# Designing a minibinder against a DUF5395 family protein

The target was a DUF5395 family protein from Rhodospirillales.

Target sequence: MKSDIDMIISHDGEKWIARNDSIAVEGRSFPELDANLVESLRESGRYDGSRLTVFMGFDITTIPSWIHQYAPHYFNRYVHVDV

Starting binder: QEITIYIQINGDEESKKFLKKEIREFRKALRIAKKENKPKSGFIILRDFLKDAEEVLDKVKKGQKLNYEFEFVKFSN

This is the structural model for those sequences.
């Protein structure tokens, strides 16, 4: 899968944070995070009318290590947005 | 050593089977972690992974377009 924008996703214990050098967005759920991403991209004015794929690569250091014993995988996200 | 497994979910039968298996494992992880009184932040993370996976499975079953796709990566220990 090819992406137009690459971001790092992490969790601070309360909410998800997706960021790179240009953009930072938050959400208490993935739907909220994704909605705030779309809003941020629209507000920037750089991507008007574009369909973009945003890669959210997971910062596994923000995942408590005990989860590794229970869950077999984590998953990175490719989010498709119409700006 | 464990290897990273990259799987994109595309709506075929193998993808549905894999996603159903992952959902079962996340549900199991939540039950066991709750029984063992693991920290709250980890529950939030597991819950959100489970919800995201369940939403994708529902859309795949209904033949609906996905607004996002997954790249599954095995935890390395």
């Amino acid at each position: 899968m090819k992406s137009d924008i690459d971001m790092i996703i992490s969790h601070d214990g309360e909410k998800w944070i997706a960021r790179n050098d240009s953009i930072a967005v938050e959400g208490r759920s993935f739907p909220e995070l994704d909605a705030n991403l779309v809003e941020s991209l629209r507000e920037s004015g750089r991507y008007d009318g574009s369909r973009l794929t945003v890669f959210m690569g997971f910062d596994i250091t923000t995942i408590p290590s005990w989860i590794h014993q229970y869950a077999p995988h984590y998953f990175n996200r490719y989010v498709h947005v119409d700006v | 050593q464990e290897i990273t497994i990259y799987i994109q979910i595309n709506g075929d039968e193998e993808s549905k089977k894999f996603l159903k298996k992952e959902i079962r494992e996340f549900r199991k992880a939540l039950r066991i972690a709750k029984k063992e009184n693991k920290p709250k932040s980890g529950f939030i993370i597991l819950r959100d992974f489970l919800k995201d996976a369940e939403e994708v499975l529902d859309k795949v079953k209904k033949g609906q377009k996905l607004n996002y796709e997954f790249e599954f990566v095995k935890f390395s220990n």

All structures and binding effects described here were computed, and none was measured.

## Trial 1: F70L

After F70L, predicted binding improved, and the variant became the baseline. Leucine, in the binder's second strand, rested against target F75 just as phenylalanine had, while neighboring binder E69 and E71 gained packing on target H80 and N76. Leucine may have let the strand settle better, though the contacts did not establish why.

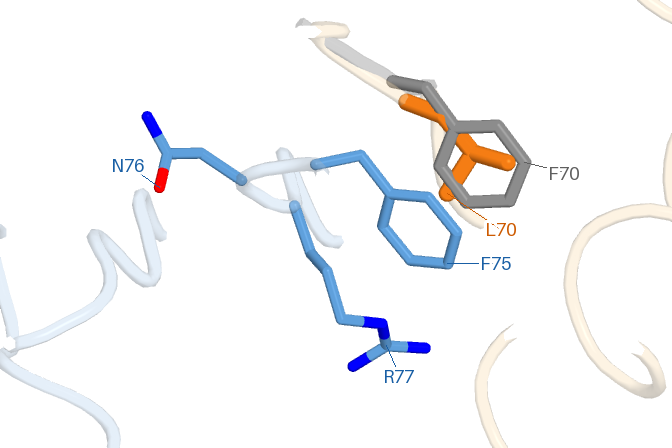
F70L beside target F75, N76 and R77, with the old side chain gray, the new one orange and the target blue. Throughout, dashed lines are the polar contacts of just the one model drawn; only those that persist from model to model count as bonds in the text.

## Trial 2: E22L/I32L/L70V/F72V

With E22L/I32L/L70V/F72V, the binder's modelled hold loosened, so the baseline stood. L22, in the first helix, could not keep glutamate's hydrogen bond to target H73, while L32 still met target Y70. Both strand valines retained their partners but, being smaller, may have covered target F75 less fully.

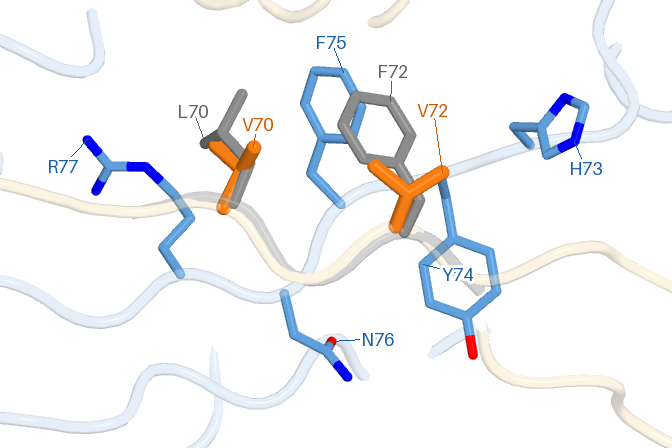
F72V and L70V near target H73, Y74 and F75.

## Trial 3: P39M/F49R/E71L/F72I

As far as predicted binding went, P39M/F49R/E71L/F72I was severely detrimental and was discarded. No reliable bound arrangement emerged. Binder F49, in the second helix, had sat among target F30, F58, Y74 and F75. Burying a charge among those rings was a plausible cause, although the other edits could have contributed.

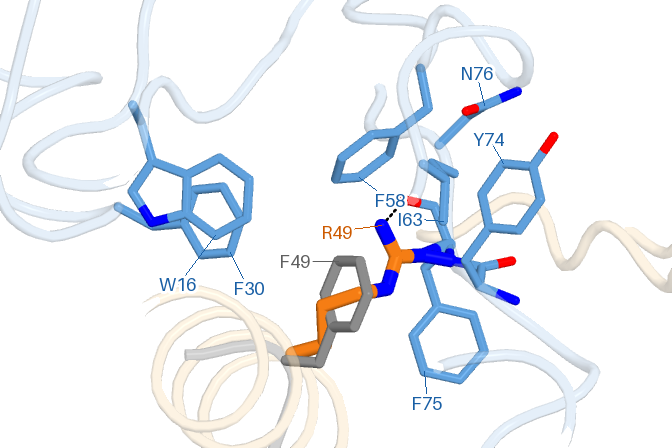
F49R with target F30, F58, Y74 and F75.

## Trial 4: F18L/I45M/L70M/K74T

The F18L/I45M/L70M/K74T variant showed reduced predicted binding and was dropped. Binder L18 lost touch with target H73, while T74 formed a hydrogen bond to it. Both methionines kept the earlier contacts, and M45 also reached target I63. Ordering these flexible side chains may have cost more than the added contact returned.

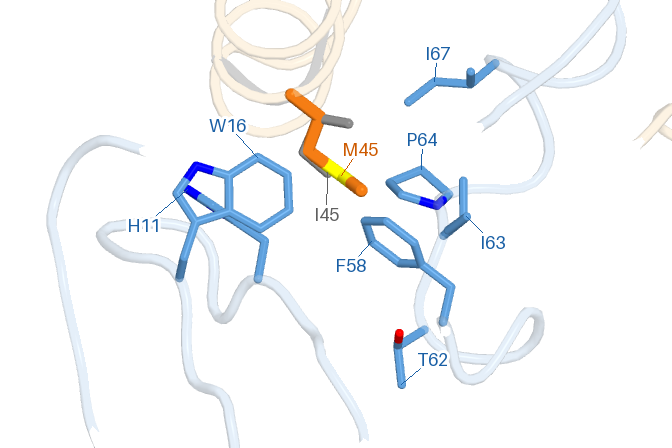
I45M among target H11, W16, I63, P64 and I67.

## Trial 5: D52E/Y68K/E69N/E71Q

For a binder carrying D52E/Y68K/E69N/E71Q, affinity was expected to rise, and this became the baseline. Binder E52 kept the salt bridge to target R77, and N69 and Q71 preserved the strand's backbone pairing with target Y78 and N76. Binder F49 gained contact with target W16. Yet E52 lay near the like charge of target D34, and K68 near that of target R77, so the contacts did not readily explain the gain.

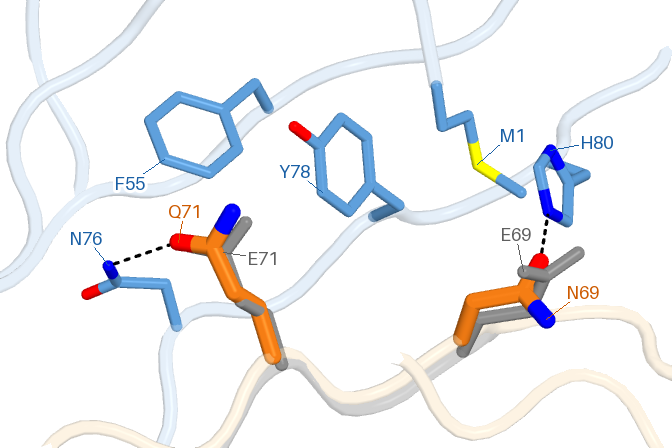
E71Q and E69N along target N76, Y78 and H80.

## Trial 6: Q71R/F72I

Computed binding after Q71R/F72I was reduced, leaving the baseline in place. Binder R71 kept its backbone pairing with target N76 but lost the side-chain hydrogen bond. I72 still touched target H73 and F75, though perhaps less snugly than a flat ring. Either edit could have been responsible.

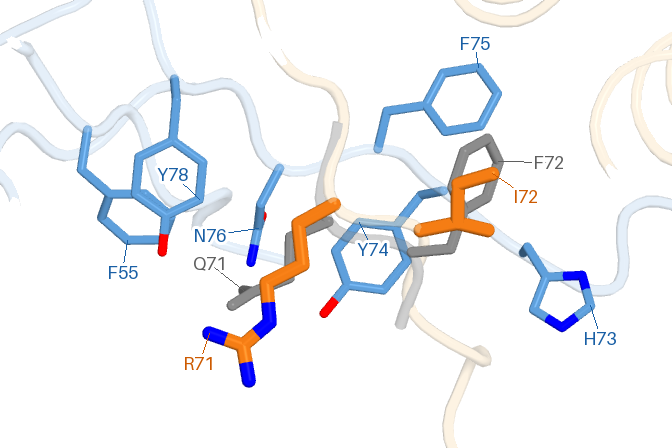
Q71R and F72I beside target H73, F75 and N76.

## Trial 7: E25L/F49W/N67D/N69E

With E25L/F49W/N67D/N69E, the predicted hold was about the same, and the baseline was retained. Binder W49 kept phenylalanine's aromatic partners and extended to target I63 and I67, while binder F75 lost its contact with that isoleucine. The other edited positions kept their partners. The pocket apparently had room for a larger ring.

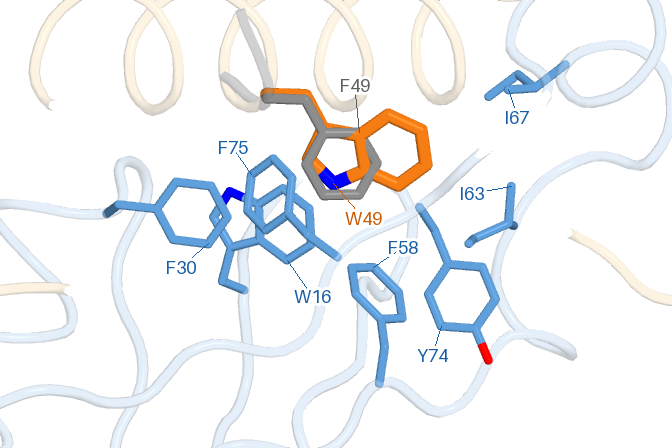
F49W among target W16, F30, F58, I63 and I67.

## Trial 8: F18W/A33D/D48W/F72I

For modelled binding, F18W/A33D/D48W/F72I was strongly detrimental and was not kept. In the binder's first helix, W18 and D33 lost steady contact with target H73 and W66, respectively. In the second, W48 gave up aspartate's hydrogen bond to target W16. That loss, and placing a charge where alanine had met a ring, probably both mattered.

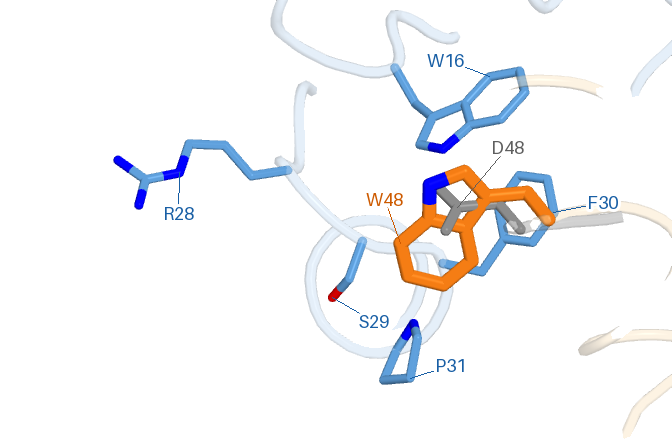
D48W near target W16, S29 and F30.

## Trial 9: F18V/D48Y/F49I/L70F

The F18V/D48Y/F49I/L70F variant showed greatly reduced predicted binding and was rejected. Binder I49 reached only F58 and F75 of the target's aromatic cluster, suggesting an underfilled pocket. Y48 exchanged the hydrogen bond to target W16 for one to the backbone of target R28. V18 no longer met target H73, and L70F undid the earlier favorable edit.

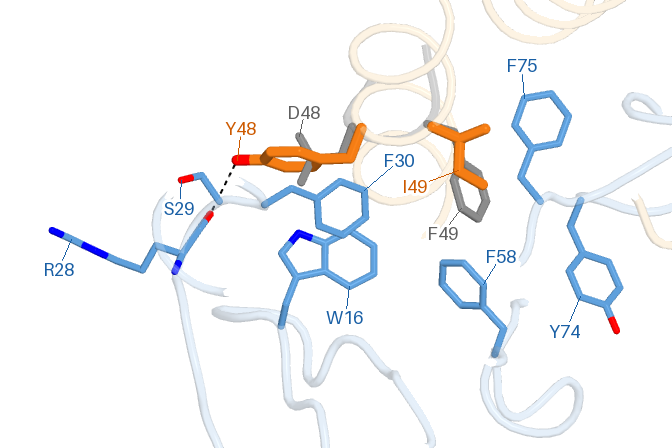
F49I and D48Y with target W16, R28, F30, F58 and F75.

## Trial 10: K68A/N77D

With K68A/N77D in the binder, affinity was expected to hold roughly steady, and the baseline stayed. A68 removed a positive charge near target R77 and packed against target V79, while the binder's terminal D77 lost asparagine's hydrogen bond to target H68. These effects may have cancelled, or both been small.

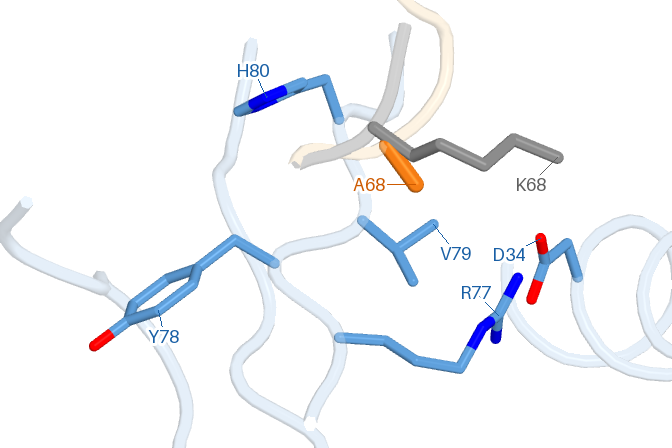
K68A beside target R77 and V79.

## Trial 11: Q8E/S41L/N67Q/F75N

Predicted binding fell after Q8E/S41L/N67Q/F75N, and the edits were set aside. Binder F75, in the terminal loop, had lain against target I63, I67 and Y74. Asparagine lost that packing while adding hydrogen bonds to target H68 and the backbone of A71. Binder E8 bonded to the backbone of target M1, and L41 met target H11 and P64, but these gains seemingly could not replace a buried ring.

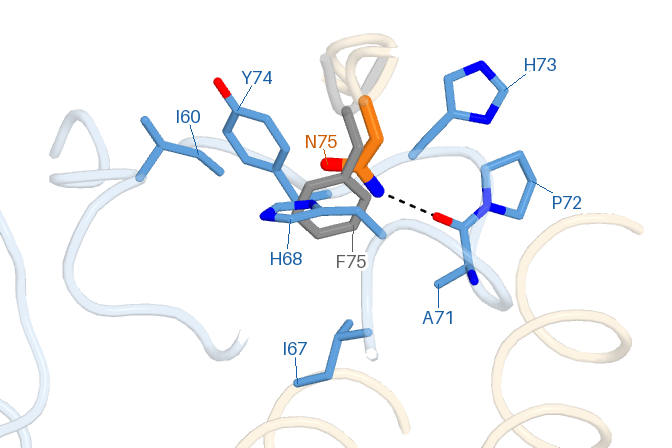
F75N near target I67, H68, A71 and P72.

## Trial 12: A33I/I45T/F49V/K68H

With A33I/I45T/F49V/K68H, the computed hold loosened sharply, so the baseline remained. Binder T45 no longer reached target P64 or I67, and V49 lost target W16, F58 and Y74. I33 added contact with target Y70, while binder H68 only grazed the target strand. Loss of hydrophobic bulk from the second helix was the likeliest explanation.

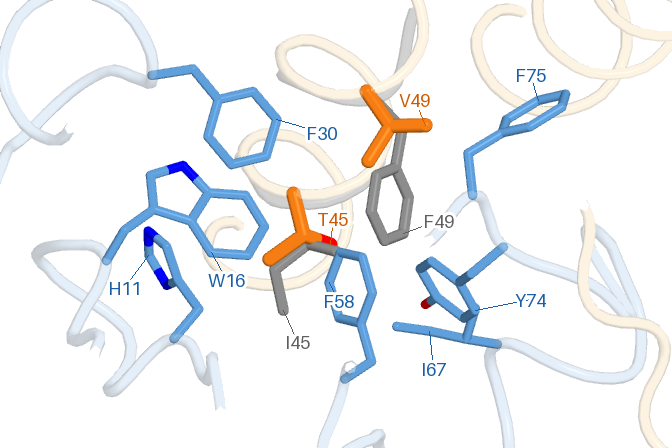
F49V and I45T among target H11, W16, F30, F58 and I67.

## Trial 13: F18V/N67D/V73N/F75W

As far as predicted binding went, F18V/N67D/V73N/F75W was beneficial, and the variant became the baseline. Binder W75 kept the packing on target I63, I67 and Y74 and bonded to the backbone of target A71, although the backbone bond to target P72 disappeared. Tryptophan combines a broad ring with a hydrogen-bond donor, which may have suited this site. Binder D67 and N73 preserved their backbone pairing, and as V18 left target H73, binder Y6 gained contact with it.

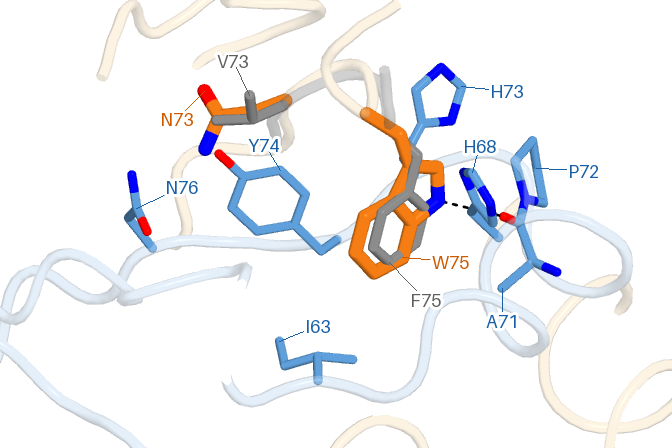
F75W and V73N beside target I63, H68, A71 and Y74.

## Trial 14: G42V/K74E

The G42V/K74E variant showed improved modelled binding and became the baseline. Glycine in the binder's second helix had only brushed target W66 and I67, whereas valine packed against both and against target P64. Binder position 74 remained peripheral. Filling a hydrophobic gap was the likelier benefit, though the charge reversal was not tested separately.

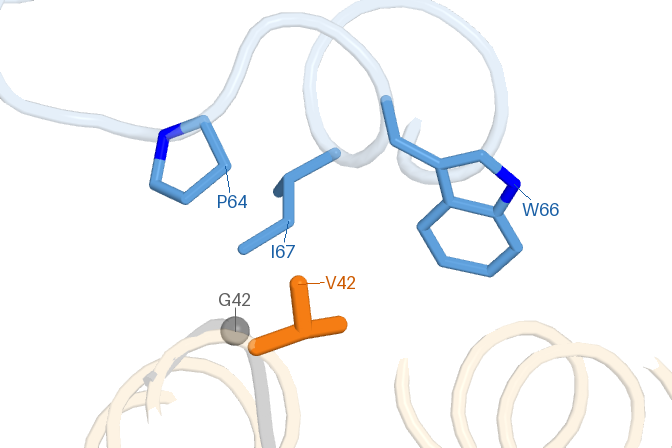
G42V beside target P64, W66 and I67.

## Trial 15: F49Y/D67Q/N69D/F72K

For a binder carrying F49Y/D67Q/N69D/F72K, affinity was expected to fall steeply, and the baseline was kept. The binder shifted, and its Q67, D69 and K72 made no steady contact, ending the backbone pairing with target H80 and Y78. Y49 bonded to the backbone of target F75 but lost target F58. The added hydroxyl, or lysine replacing a packed ring, may have driven the shift.

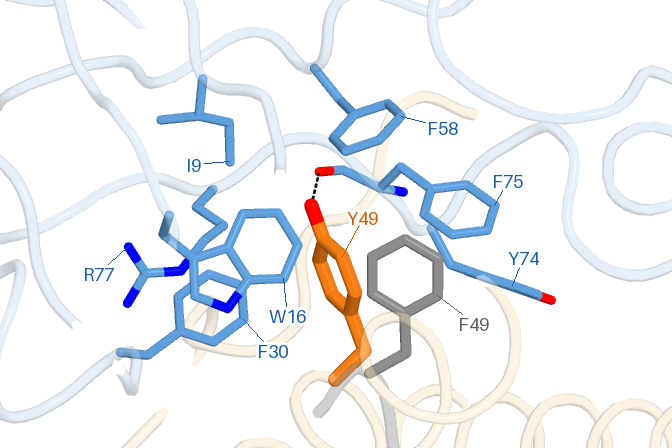
F49Y with target W16, F30, F58, F75 and R77.

## Trial 16: E22N/W75Q

After E22N/W75Q, predicted binding was much reduced, and neither edit was kept. The shorter binder N22 lost its hydrogen bond and packing with target H73. Q75 touched only target P72, abandoning the patch around target I60, I63, I67 and Y74. Both losses plausibly contributed.

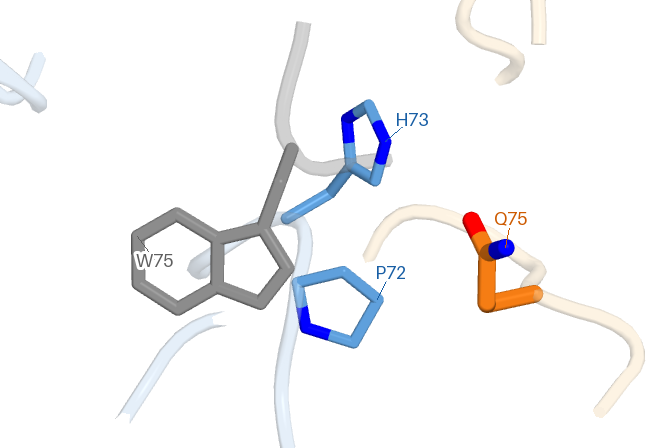
W75Q near target P72 and H73, with the old binder laid onto the new pose.

## The resulting design

The best design came from trial 14 and was predicted to bind far better than the start. It carried F18V/G42V/D52E/N67D/Y68K/E69N/F70L/E71Q/V73N/K74E/F75W.

Final binder: QEITIYIQINGDEESKKVLKKEIREFRKALRIAKKENKPKSVFIILRDFLKEAEEVLDKVKKGQKLDKNLQFNEWSN

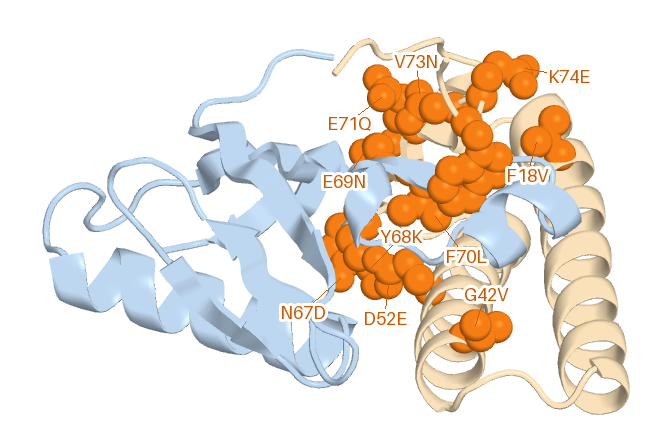
The final complex, with the target pale blue, the binder pale orange and side chains that differ from the start as orange spheres.

## What this target wants from a binder

The predictions favored large aromatic anchors: phenylalanine at binder position 49, among target W16, F30, F58 and F75, and tryptophan at position 75, against target I63, I67 and Y74. Binder V42 and I45 supplied branched hydrophobic contact around target P64 and I67, while L70 and F72 covered target F75. Only the preference for leucine over phenylalanine at 70 was isolated; the rest were inferred from combined edits.

The favored designs also paired the binder's second strand with the target backbone from Y74 to H80, an arrangement that accepted varied polar side chains at binder positions 67 and 69. They kept acidic binder residues at 22, 48 and 52, engaging target H73, W16 and R77, respectively.

The predictions disfavored designs with an aliphatic, charged or hydroxyl-bearing residue at binder position 49, an amide at 75, or a replacement for I45 or F72. New hydrogen bonds did not appear to compensate for lost aromatic packing.